Antibody variants against a VOC family protein

The target is a VOC family protein from Actinomycetes: MAITFNHTIVHSTDRSAAATFFTELFSLPPAKEFGHFLAVELNHGVSLDYAQMPAGAEVVPQHYAFLVSEDEFTAIYDRIRERGLQHWADPRGQHPGEINHNDGGRGVYFQDPSGHYLEIITRPYGSGG

The starting antibody Fv, with VH and VL each numbered sequentially: VH: QVQLVQSGAEVKKPGASVKVSCKASGYTATYYYMHWVRQAPGQGLEWMGRILNTSDYTKYAPRLQDRVTMTRDTSTSTVYMELSSLRSEDTAVYYCARNDALSPLNGFYWGQGTTVTVSS VL: DVVMTQSPLSLPVTLGQPASISCKSSQSLERPFQHIKLNWFQQRPGQSPRRLIYEVSNRASGVPDRFSGSGSGTDFTLKISRVEAEDVGVYYCMQSMFTPYTFGQGTRLEIK

Predicted complex (target, then binder):
């Protein structure tokens, strides 16, 4: 298979705040300017390209999920708790302050500054763990 | 622990403008919206708009968008709401309200209200 | 604009008895992968409003557990299990899913 995901544009209410939130939480290098974007590089050259939405434009919340190692999950979740960020075990927000153990791993939902729902998981959905 | 302190009451004539301030103190959140909500005497609540604390990202209620402007002064943790071309039906208590969407329990705090009276 | 319709608008309640307030939206407040942004506020006489419930059913900090919220789609409910004297005031639902954000008309709760 030759199709690989390369990048997406992340609509932002404040692109600098959103990119900084992500890189600090995920312990990544600072975002780099790339045209009209602040680009955050992930593994395999994949990037999140943070775009500033103009005043009056709606940012429609989207969902972004990231597969991370168990060690990365622990470190990110520690930073979530240190910063007092609201988080949930489930996508509907019915289990606040909790993580889940779906597929024999760990998962958690939280929001970025623009209202997007971020998720980290240690096992792919449906992997049965 | 979050306190929002608004500027004092105003009496204005039709056609004038009013600018109400809202200063935040106490617990500091990195990202929040400041909303403005008004309440005419004996009436319910009407959302006027919001401004993000970190940029000029604003959204106004369509009924008011031609007359309302919201601005911020980050050095003093203060936001402003200016309403122009005042009419008698703009007589209301004007509240600022802070929404800390990223903090636990979605912190939501209200100012004490500012009475604006528009009379000839 | 999403219209929020509360019922009843006037709610006389005997002290210690339960109370229930309905809030209906003119369109569904459900969107994929988003929490339903349905809020309940209380305004005691002469005071600023305060939030009781956020995201349909979560009590705000410091709100007694006699307050609960429920609902989905277009139909939402605030319940008070045992009304106390301090609960006198006007209750508003508010949606913050779609701009402009909109409030219900308010429900005046009084002790009879």
């Amino acid at each position: 298979m030759a199709i690989t995901f390369n990048h997406t544009i992340v609509h932002s209410t404040d692109r600098s705040a959103a990119a900084t939130f992500f890189t600090e939480l995920f312990s990544l290098p600072p975002a780099k300017e790339f045209g009209h974007f602040l680009a955050v590089e992930l593994n395999h050259g994949v990037s999140l390209d943070y775009a500033q939405m103009p005043a009056g434009a709606e940012v429609v919340p989207q969902h972004y999920a990231f597969l991370v190692s168990e060690d990365e999950f622990t470190a990110i979740y520690d930073r979530i708790r240190e910063r007092g960020l609201q988080h949930w075990a489930d996508p509907r927000g019915q289990h606040p302050g909790e993580i889940n153990h779906n597929d024999g791993g760990r998962g958690v939902y939280f929001q970025d500054p623009s209202g997007h729902y971020l998720e980290i998981i240690t096992r792919p959905y449906g992997s049965g763990g | 622990q979050v306190q929002l302190v608004q500027s004092g009451a105003e009496v204005k004539k039709p056609g004038a403008s009013v600018k109400v301030s809202c200063k935040a103190s106490g617990y500091t959140a990195t990202y929040y919206y400041m909303h403005w909500v008004r309440q005419a005497p004996g009436q319910g609540l009407e959302w006027m708009g919001r401004i993000l604390n970190t940029s000029d990202y604003t959204k106004y209620a369509p009924r008011l968008q031609d007359r309302v402007t919201m601005t911020r002064d980050t050095s003093t943790s203060t936001v402003y709401m200016e309403l122009s071309s005042l009419r008698s039906e703009d007589t209301a208590v004007y509240y600022c309200a802070r929404n800390d969407a990223l903090s636990p329990l979605n912190g939501f705090y209200w100012g004490q209200g500012t009475t604006v009276t528009v009379s000839s | 604009d999403v219209v929020m319709t509360q019922s009843p608008l006037s709610l006389p309640v005997t002290l210690g008895q339960p109370a229930s307030i309905s809030c209906k939206s003119s369109q569904s407040l459900e969107r994929p992968f988003q929490h339903i942004k349905l809020n309940w506020f209380q305004q005691r006489p002469g005071q600023s409003p305060r939030r009781l419930i956020y995201e349909v059913s979560n009590r705000a900090s410091g709100v007694p557990d006699r307050f609960s919220g429920s609902g989905s789609g277009t139909d939402f409910t605030l319940k008070i299990s045992r009304v106390e004297a301090e609960d006198v005031g006007v209750y508003y639902c508010m949606q913050s899913m779609f701009t402009p954000y909109t409030f219900g008309q308010g429900t005046r709760l009084e002790i009879k």

All structures and changes in binding described here are computed predictions, not laboratory measurements.

What does p.Gln34Gly do in VL? The glutamine sits in CDR-L1 and rests against the target's Pro61 and Tyr117. The variant is predicted to bind far worse than the starting design. It cannot be placed reliably on the target, so its contacts are unknown. Glycine removes the side chain and loosens the backbone, and either effect could unsettle the loop.

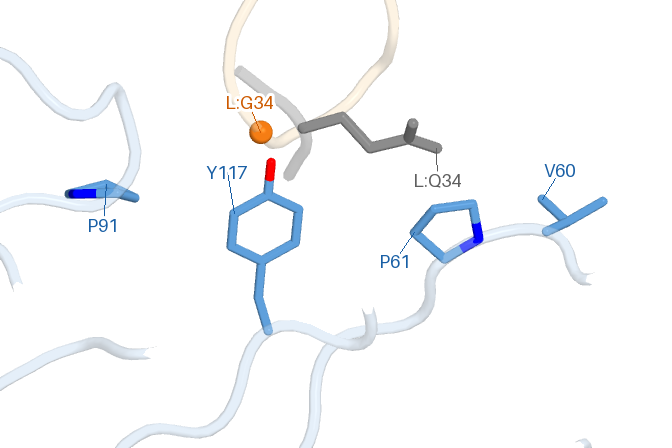
VL p.Gln34Gly laid onto the earlier pose, with the old side chain in gray, the new residue in orange and target Val60, Pro61, Pro91 and Tyr117 in blue. Only one of the repeated predictions is pictured each time, with dashes for its possible hydrogen bonds; the discussion ignores those that don't recur across predictions.

How does VH p.Leu52His fare? This CDR-H2 leucine lies against the target's Thr13. The substitution is predicted to be very harmful, and no dependable complex emerges. A flat, polar imidazole ring may be a poor substitute for a branched hydrocarbon that can nestle against the nonpolar part of a threonine.

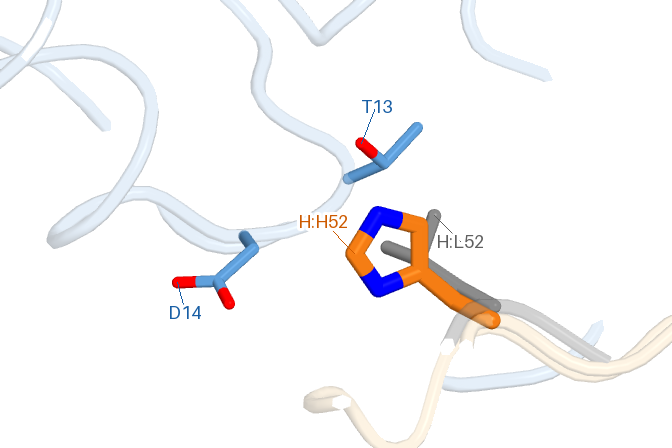
VH p.Leu52His overlaid on the earlier pose, beside target Thr13 and Asp14.

What about VH p.Tyr57Arg, in the same loop? The tyrosine touches the target's Thr13 and Ala57 and hydrogen bonds to the backbone of that alanine. This variant is predicted to bind worse, and its position on the target is uncertain. Arginine can also donate hydrogen bonds, but its flexible, charged side chain probably cannot reproduce the packing of a rigid ring.

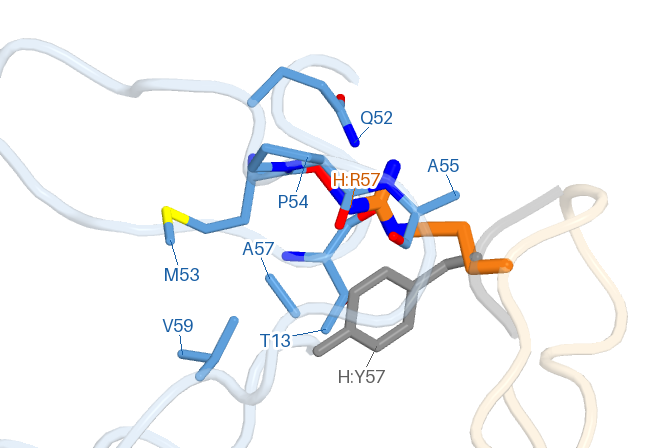
VH p.Tyr57Arg among target Thr13, Gln52, Met53, Pro54, Ala55, Ala57 and Val59.

One residue along, what is the effect of VH p.Thr58Ala? The threonine shares a backbone-to-backbone hydrogen bond with the target's Gly56. With alanine, the design is predicted to bind far worse and has no trustworthy pose. The original contact does not explain this, since alanine has the same backbone groups. Perhaps the branched threonine side chain helps hold them in position.

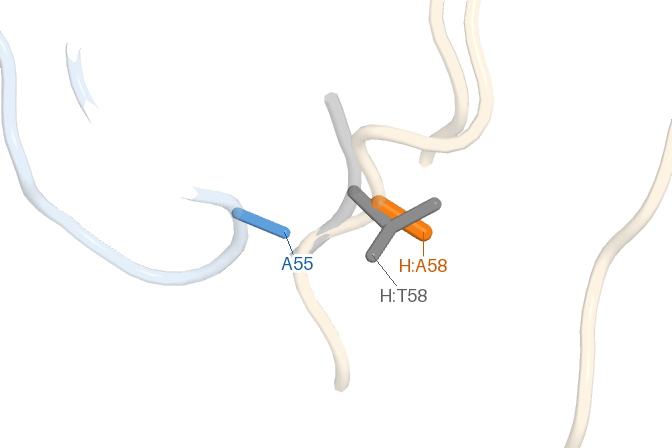
VH p.Thr58Ala superimposed on the earlier pose, near target Ala55.

What happens with VH p.Thr54Gly? This CDR-H2 threonine hydrogen bonds to the target's Asp14. The substitution is predicted to be strongly harmful, leaving the bound arrangement unresolved. A hydroxyl is a good partner for a carboxylate, so the likely cost is the loss of that pairing, possibly along with some loop rigidity.

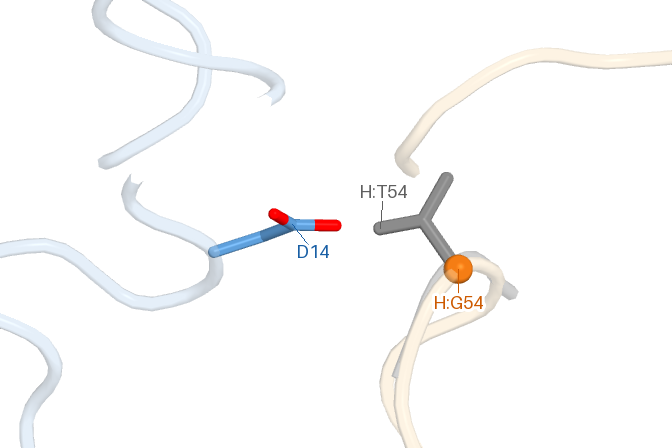
VH p.Thr54Gly laid onto the earlier pose, with target Asp14.

Back in CDR-L1, how does the design respond to VL p.Lys37Asn? The lysine only grazes the target's Gln111 and Tyr117. The variant is predicted to bind much worse, with no reliable structure to inspect. Such faint contacts do not account for so large an effect, though the lysine's reach or charge might support the surrounding loop.

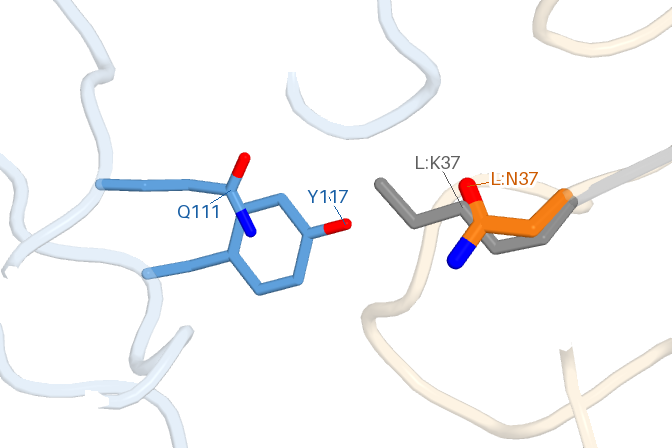
VL p.Lys37Asn overlaid on the earlier pose, beside target Gln111 and Tyr117.

What does VL p.Glu55Met bring to CDR-L2? The glutamate makes only slight contact with the target's Trp88. Methionine is predicted to be harmful here, and the variant's contacts cannot be read with confidence. A nonpolar side chain often suits a tryptophan neighbor, but the glutamate's charge may serve a purpose that its direct contact does not reveal.

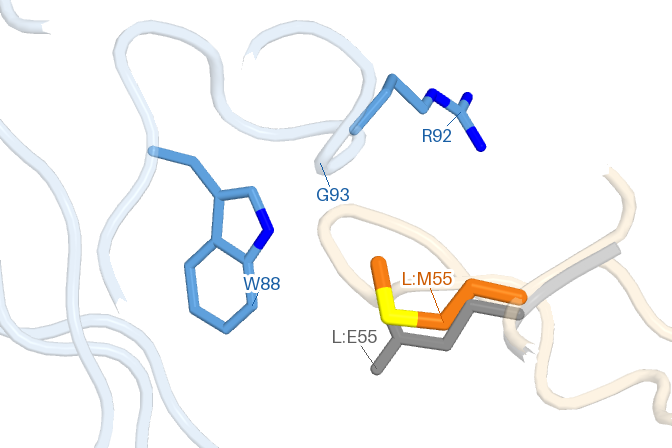
VL p.Glu55Met with target Trp88, Arg92 and Gly93.

How does VL p.Gln34Arg compare with the starting design, still the best design so far? It replaces the glutamine that meets the target's Pro61 and Tyr117. The variant is predicted to bind far worse and yields no convincing pose. Since both glycine and arginine fare badly, this spot may favor a neutral side chain of about glutamine's size.

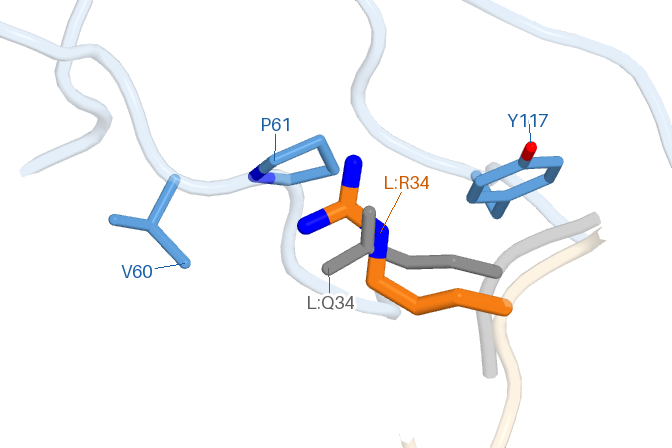
VL p.Gln34Arg superimposed on the earlier pose, with target Val60, Pro61 and Tyr117.

And VL p.Lys37Phe? An aromatic ring takes the place of the lysine at the fringe of the target's Gln111 and Tyr117. This is predicted to be very harmful, and the complex is too uncertain to interpret. Asparagine and phenylalanine differ greatly, yet both lack a long, flexible chain with a positive tip, which suggests that those features matter.

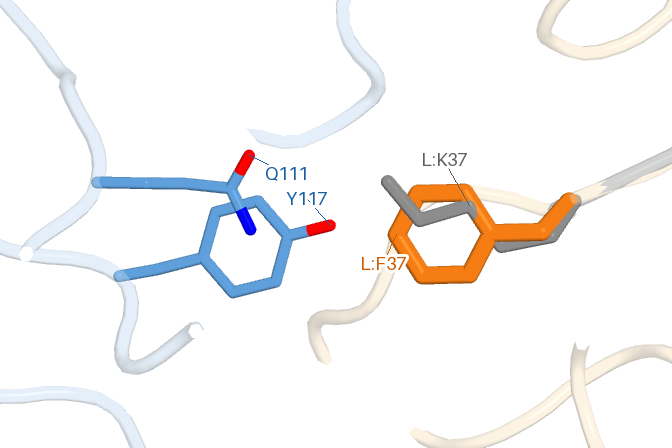
VL p.Lys37Phe laid onto the earlier pose, near target Gln111 and Tyr117.

In CDR-H3, what comes of VH p.Pro104Val? The proline sits against the target's Gly84. The variant is predicted to bind far better and becomes the best design so far. Valine touches both Gly84 and Gln86 of the target and forms a backbone-to-backbone hydrogen bond with Gly84. Elsewhere, VH Ser55 settles against target Asp14, and the backbone of VH Ala101 bonds to target Gln86. Proline has no amide hydrogen to donate and restricts backbone shape, so valine plausibly helps by freeing the backbone to pair with the target while keeping a compact nonpolar side chain.

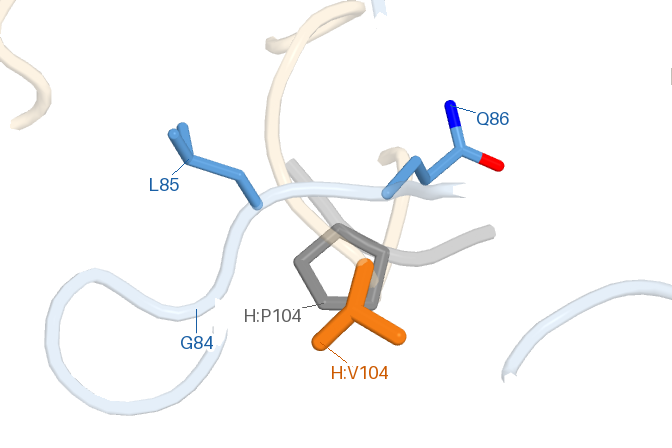
VH p.Pro104Val beside target Gly84, Leu85 and Gln86.

With that valine in place, what does VL p.His35Ile do? The CDR-L1 histidine lies against the target's Trp88, Arg92, Gly93 and Tyr117. Its side chain hydrogen bonds to the Gly93 backbone, and its own backbone bonds to Tyr117. The substitution is predicted to be harmless, with no clear gain, and is not kept. Isoleucine loses the Gly93 bond but retains the same neighbors and the Tyr117 bond. Meanwhile, VH Asn106 gains a hydrogen bond to target Gln86, and VL Glu30 a salt bridge to target Arg92. Filling the space may matter more than histidine's polarity, or the added contacts may offset the loss.

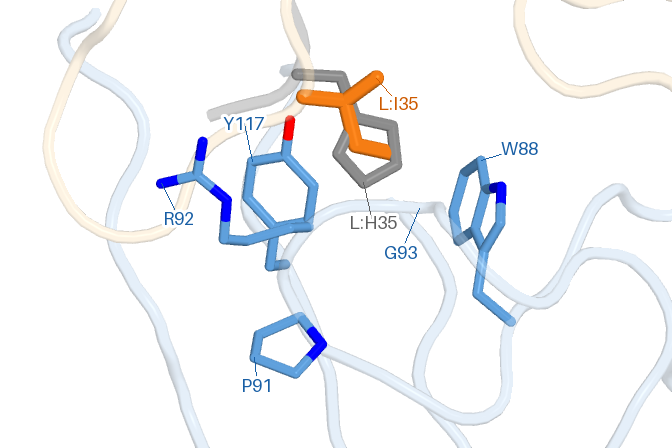
VL p.His35Ile among target Trp88, Pro91, Arg92, Gly93 and Tyr117.

How does VH p.Ala101Lys turn out? This CDR-H3 alanine hydrogen bonds through its backbone to the target's Gln86. The variant is predicted to bind about as well as the best design so far, which stays unchanged. The lysine loses that bond and just brushes target Pro113, while VH Leu102 picks up contact with target Phe21. These changes may roughly cancel.

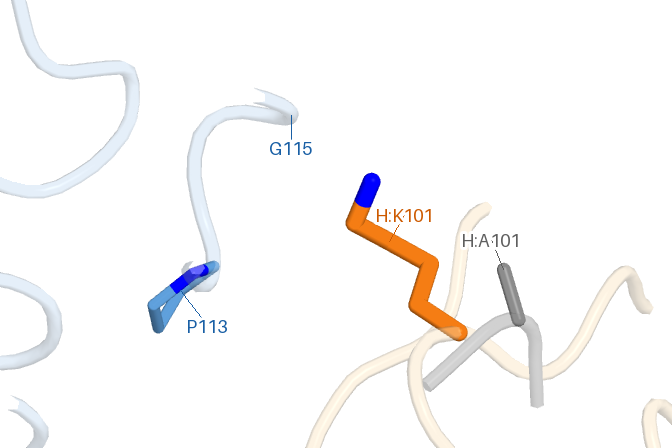
VH p.Ala101Lys near target Pro113 and Gly115.

What follows from VH p.Ser55Gly in CDR-H2? The serine hydrogen bonds to the backbone of the target's Thr13 and leans against its Asp14. The substitution is predicted to be very harmful. Glycine keeps only a glancing contact with Asp14, and the bond to Thr13 disappears. Serine's small hydroxyl probably fastens this turn to the target at close range, which glycine has no side chain to do.

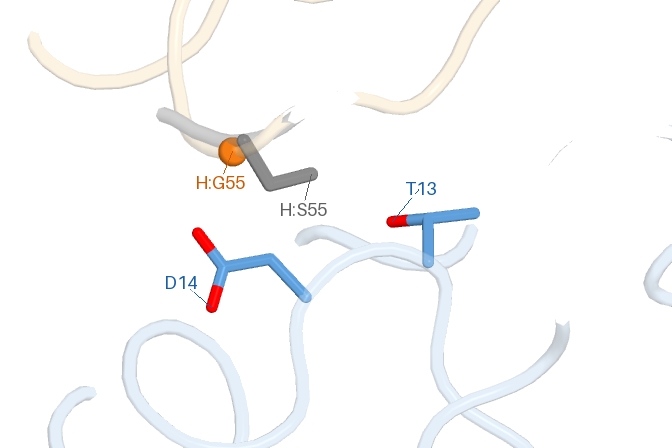
VH p.Ser55Gly with target Thr13 and Asp14.

What is the result of VH p.Ala101Ile? The residue replaced is again the alanine whose backbone bonds to the target's Gln86. This variant is predicted to bind better, so the isoleucine is carried forward with VH Val104. Like lysine, it loses the Gln86 bond and only skims target Pro113, so the contacts do not explain the gain. A branched, nonpolar side chain might steady CDR-H3 in a way that neither alanine nor lysine does.

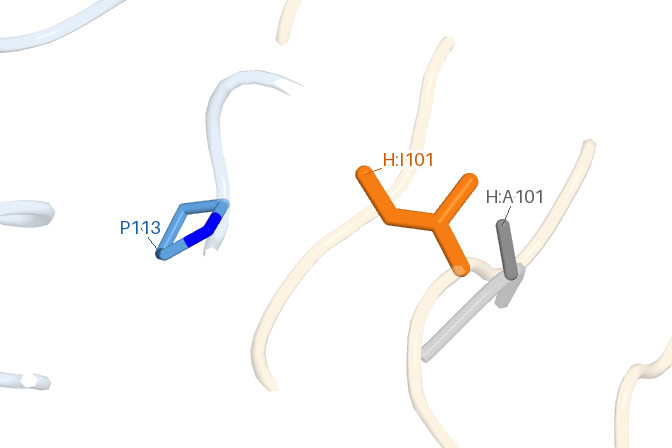
VH p.Ala101Ile beside target Pro113.

Where does VH p.Lys59Asn lead? This CDR-H2 lysine touches the target's Gly56 and hydrogen bonds to its backbone. The substitution is predicted to be helpful and joins the best design so far. Asparagine gives up the bond and makes only light contact with target Gly56 and Ala57, so the benefit is not evident from the contacts. Possibly a short, neutral side chain is easier to accommodate here than a long, charged one.

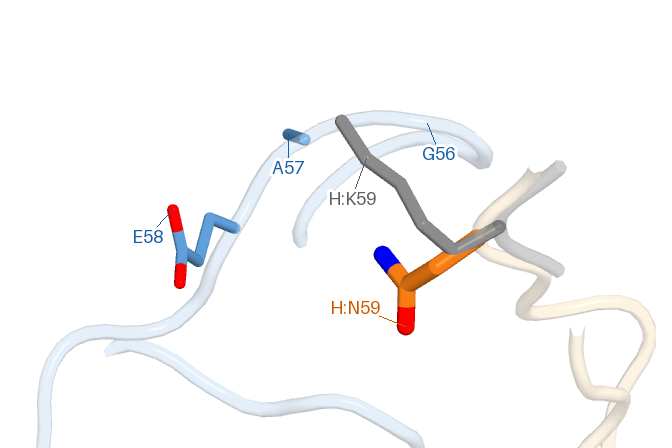
VH p.Lys59Asn with target Gly56, Ala57 and Glu58.

On this background, how does VL p.His35Trp perform? The histidine still meets the target's Trp88, Arg92, Gly93 and Tyr117, with hydrogen bonds to Gly93 and Tyr117. With tryptophan, the design is predicted to bind worse. The larger ring keeps those neighbors and reaches target Pro91, and the backbone bond to Tyr117 survives, but the Gly93 bond is lost. Isoleucine loses that bond without a predicted penalty, so bulk seems the likelier problem.

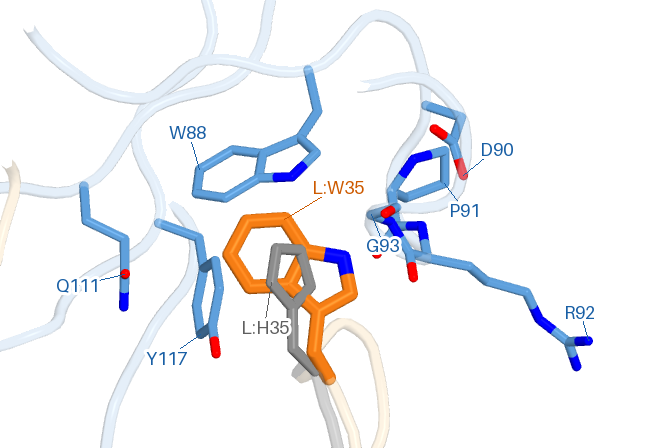
VL p.His35Trp among target Trp88, Asp90, Pro91, Arg92, Gly93, Gln111 and Tyr117.

What does VL p.His35Pro change? It replaces the same histidine, which bonds to target Gly93 and Tyr117 and also touches Trp88 and Arg92. Proline is predicted to be harmful, so histidine stays. The proline retains contact with only Trp88 and Tyr117 and makes neither hydrogen bond, although VL Gln34 gains a backbone-to-backbone bond with target Pro91. Its small ring, tied into the backbone, probably neither fills the site nor allows the bond to Tyr117 that histidine, isoleucine and tryptophan all preserve.

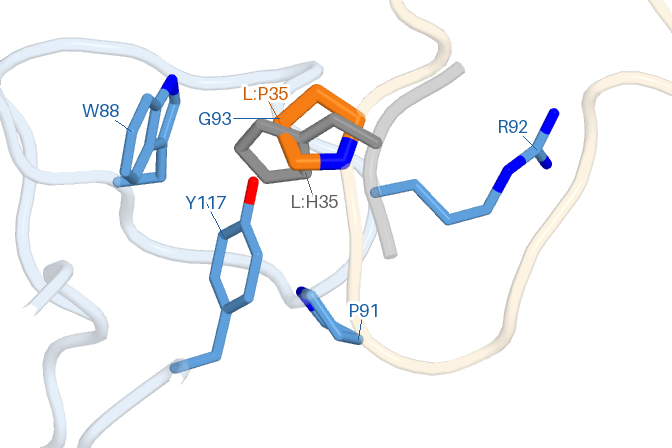
VL p.His35Pro with target Trp88, Pro91, Arg92, Gly93 and Tyr117.

The best design overall carries p.Lys59Asn, p.Ala101Ile and p.Pro104Val in VH, with VL unchanged. It is predicted to bind far better than the starting design, and its interface is modelled with confidence.

Its sequence is: VH: QVQLVQSGAEVKKPGASVKVSCKASGYTATYYYMHWVRQAPGQGLEWMGRILNTSDYTNYAPRLQDRVTMTRDTSTSTVYMELSSLRSEDTAVYYCARNDILSVLNGFYWGQGTTVTVSS VL: DVVMTQSPLSLPVTLGQPASISCKSSQSLERPFQHIKLNWFQQRPGQSPRRLIYEVSNRASGVPDRFSGSGSGTDFTLKISRVEAEDVGVYYCMQSMFTPYTFGQGTRLEIK

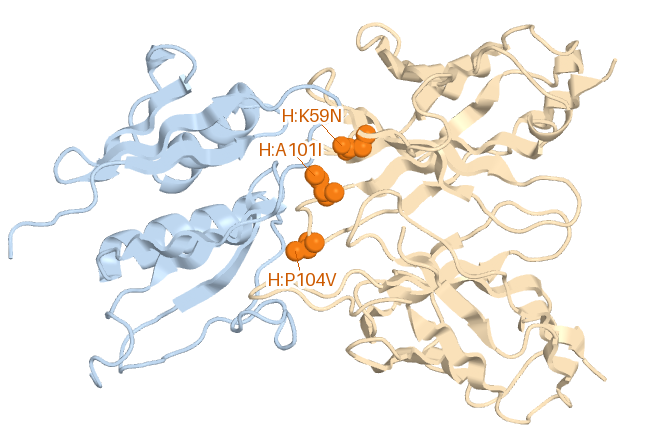
The whole final complex, with the target in pale blue, the binder in pale orange and the side chains that differ from the start as orange spheres.

Taken together, the predictions favor a binder that holds this target mainly through CDR-H2, CDR-H3 and CDR-L1. In CDR-H2, they favor nonpolar VH Leu52 against target Thr13, and small hydroxyl side chains at VH Thr54 and Ser55 to bond with target Asp14 and the Thr13 backbone. Aromatic VH Tyr57 lies against target Thr13, Ala57 and Val59 and bonds to the backbone of the latter two. VH Thr58 pairs with the backbone of target Gly56, and neutral asparagine is preferred to lysine at VH position 59.

In CDR-H3, the predictions favor nonpolar residues whose backbones can pair with the target: VH Leu102 with target Gln86, and VH Val104 with target Gly84. The leucine also covers target Gln111, Asp112 and Pro113, while VH Tyr31 from CDR-H1 meets target Phe21 and Pro113. Isoleucine is the preferred residue among those tried at VH position 101, despite making little contact.

In CDR-L1, VL Phe33 rests against target His63 and Pro91, and glutamine is favored at VL position 34, beside target Pro61 and Tyr117. VL position 35 suits a medium-sized residue, histidine or isoleucine, with its backbone bonded to target Tyr117.

The predictions argue against proline at VH position 104, proline or tryptophan at VL position 35, and glycine or arginine at VL position 34. They also disfavor stripping the hydroxyl side chains from CDR-H2, or putting histidine in place of VH Leu52 or arginine in place of VH Tyr57. Finally, they favor keeping the charged VL Lys37 and Glu55, which appear to matter even though they hardly reach the target.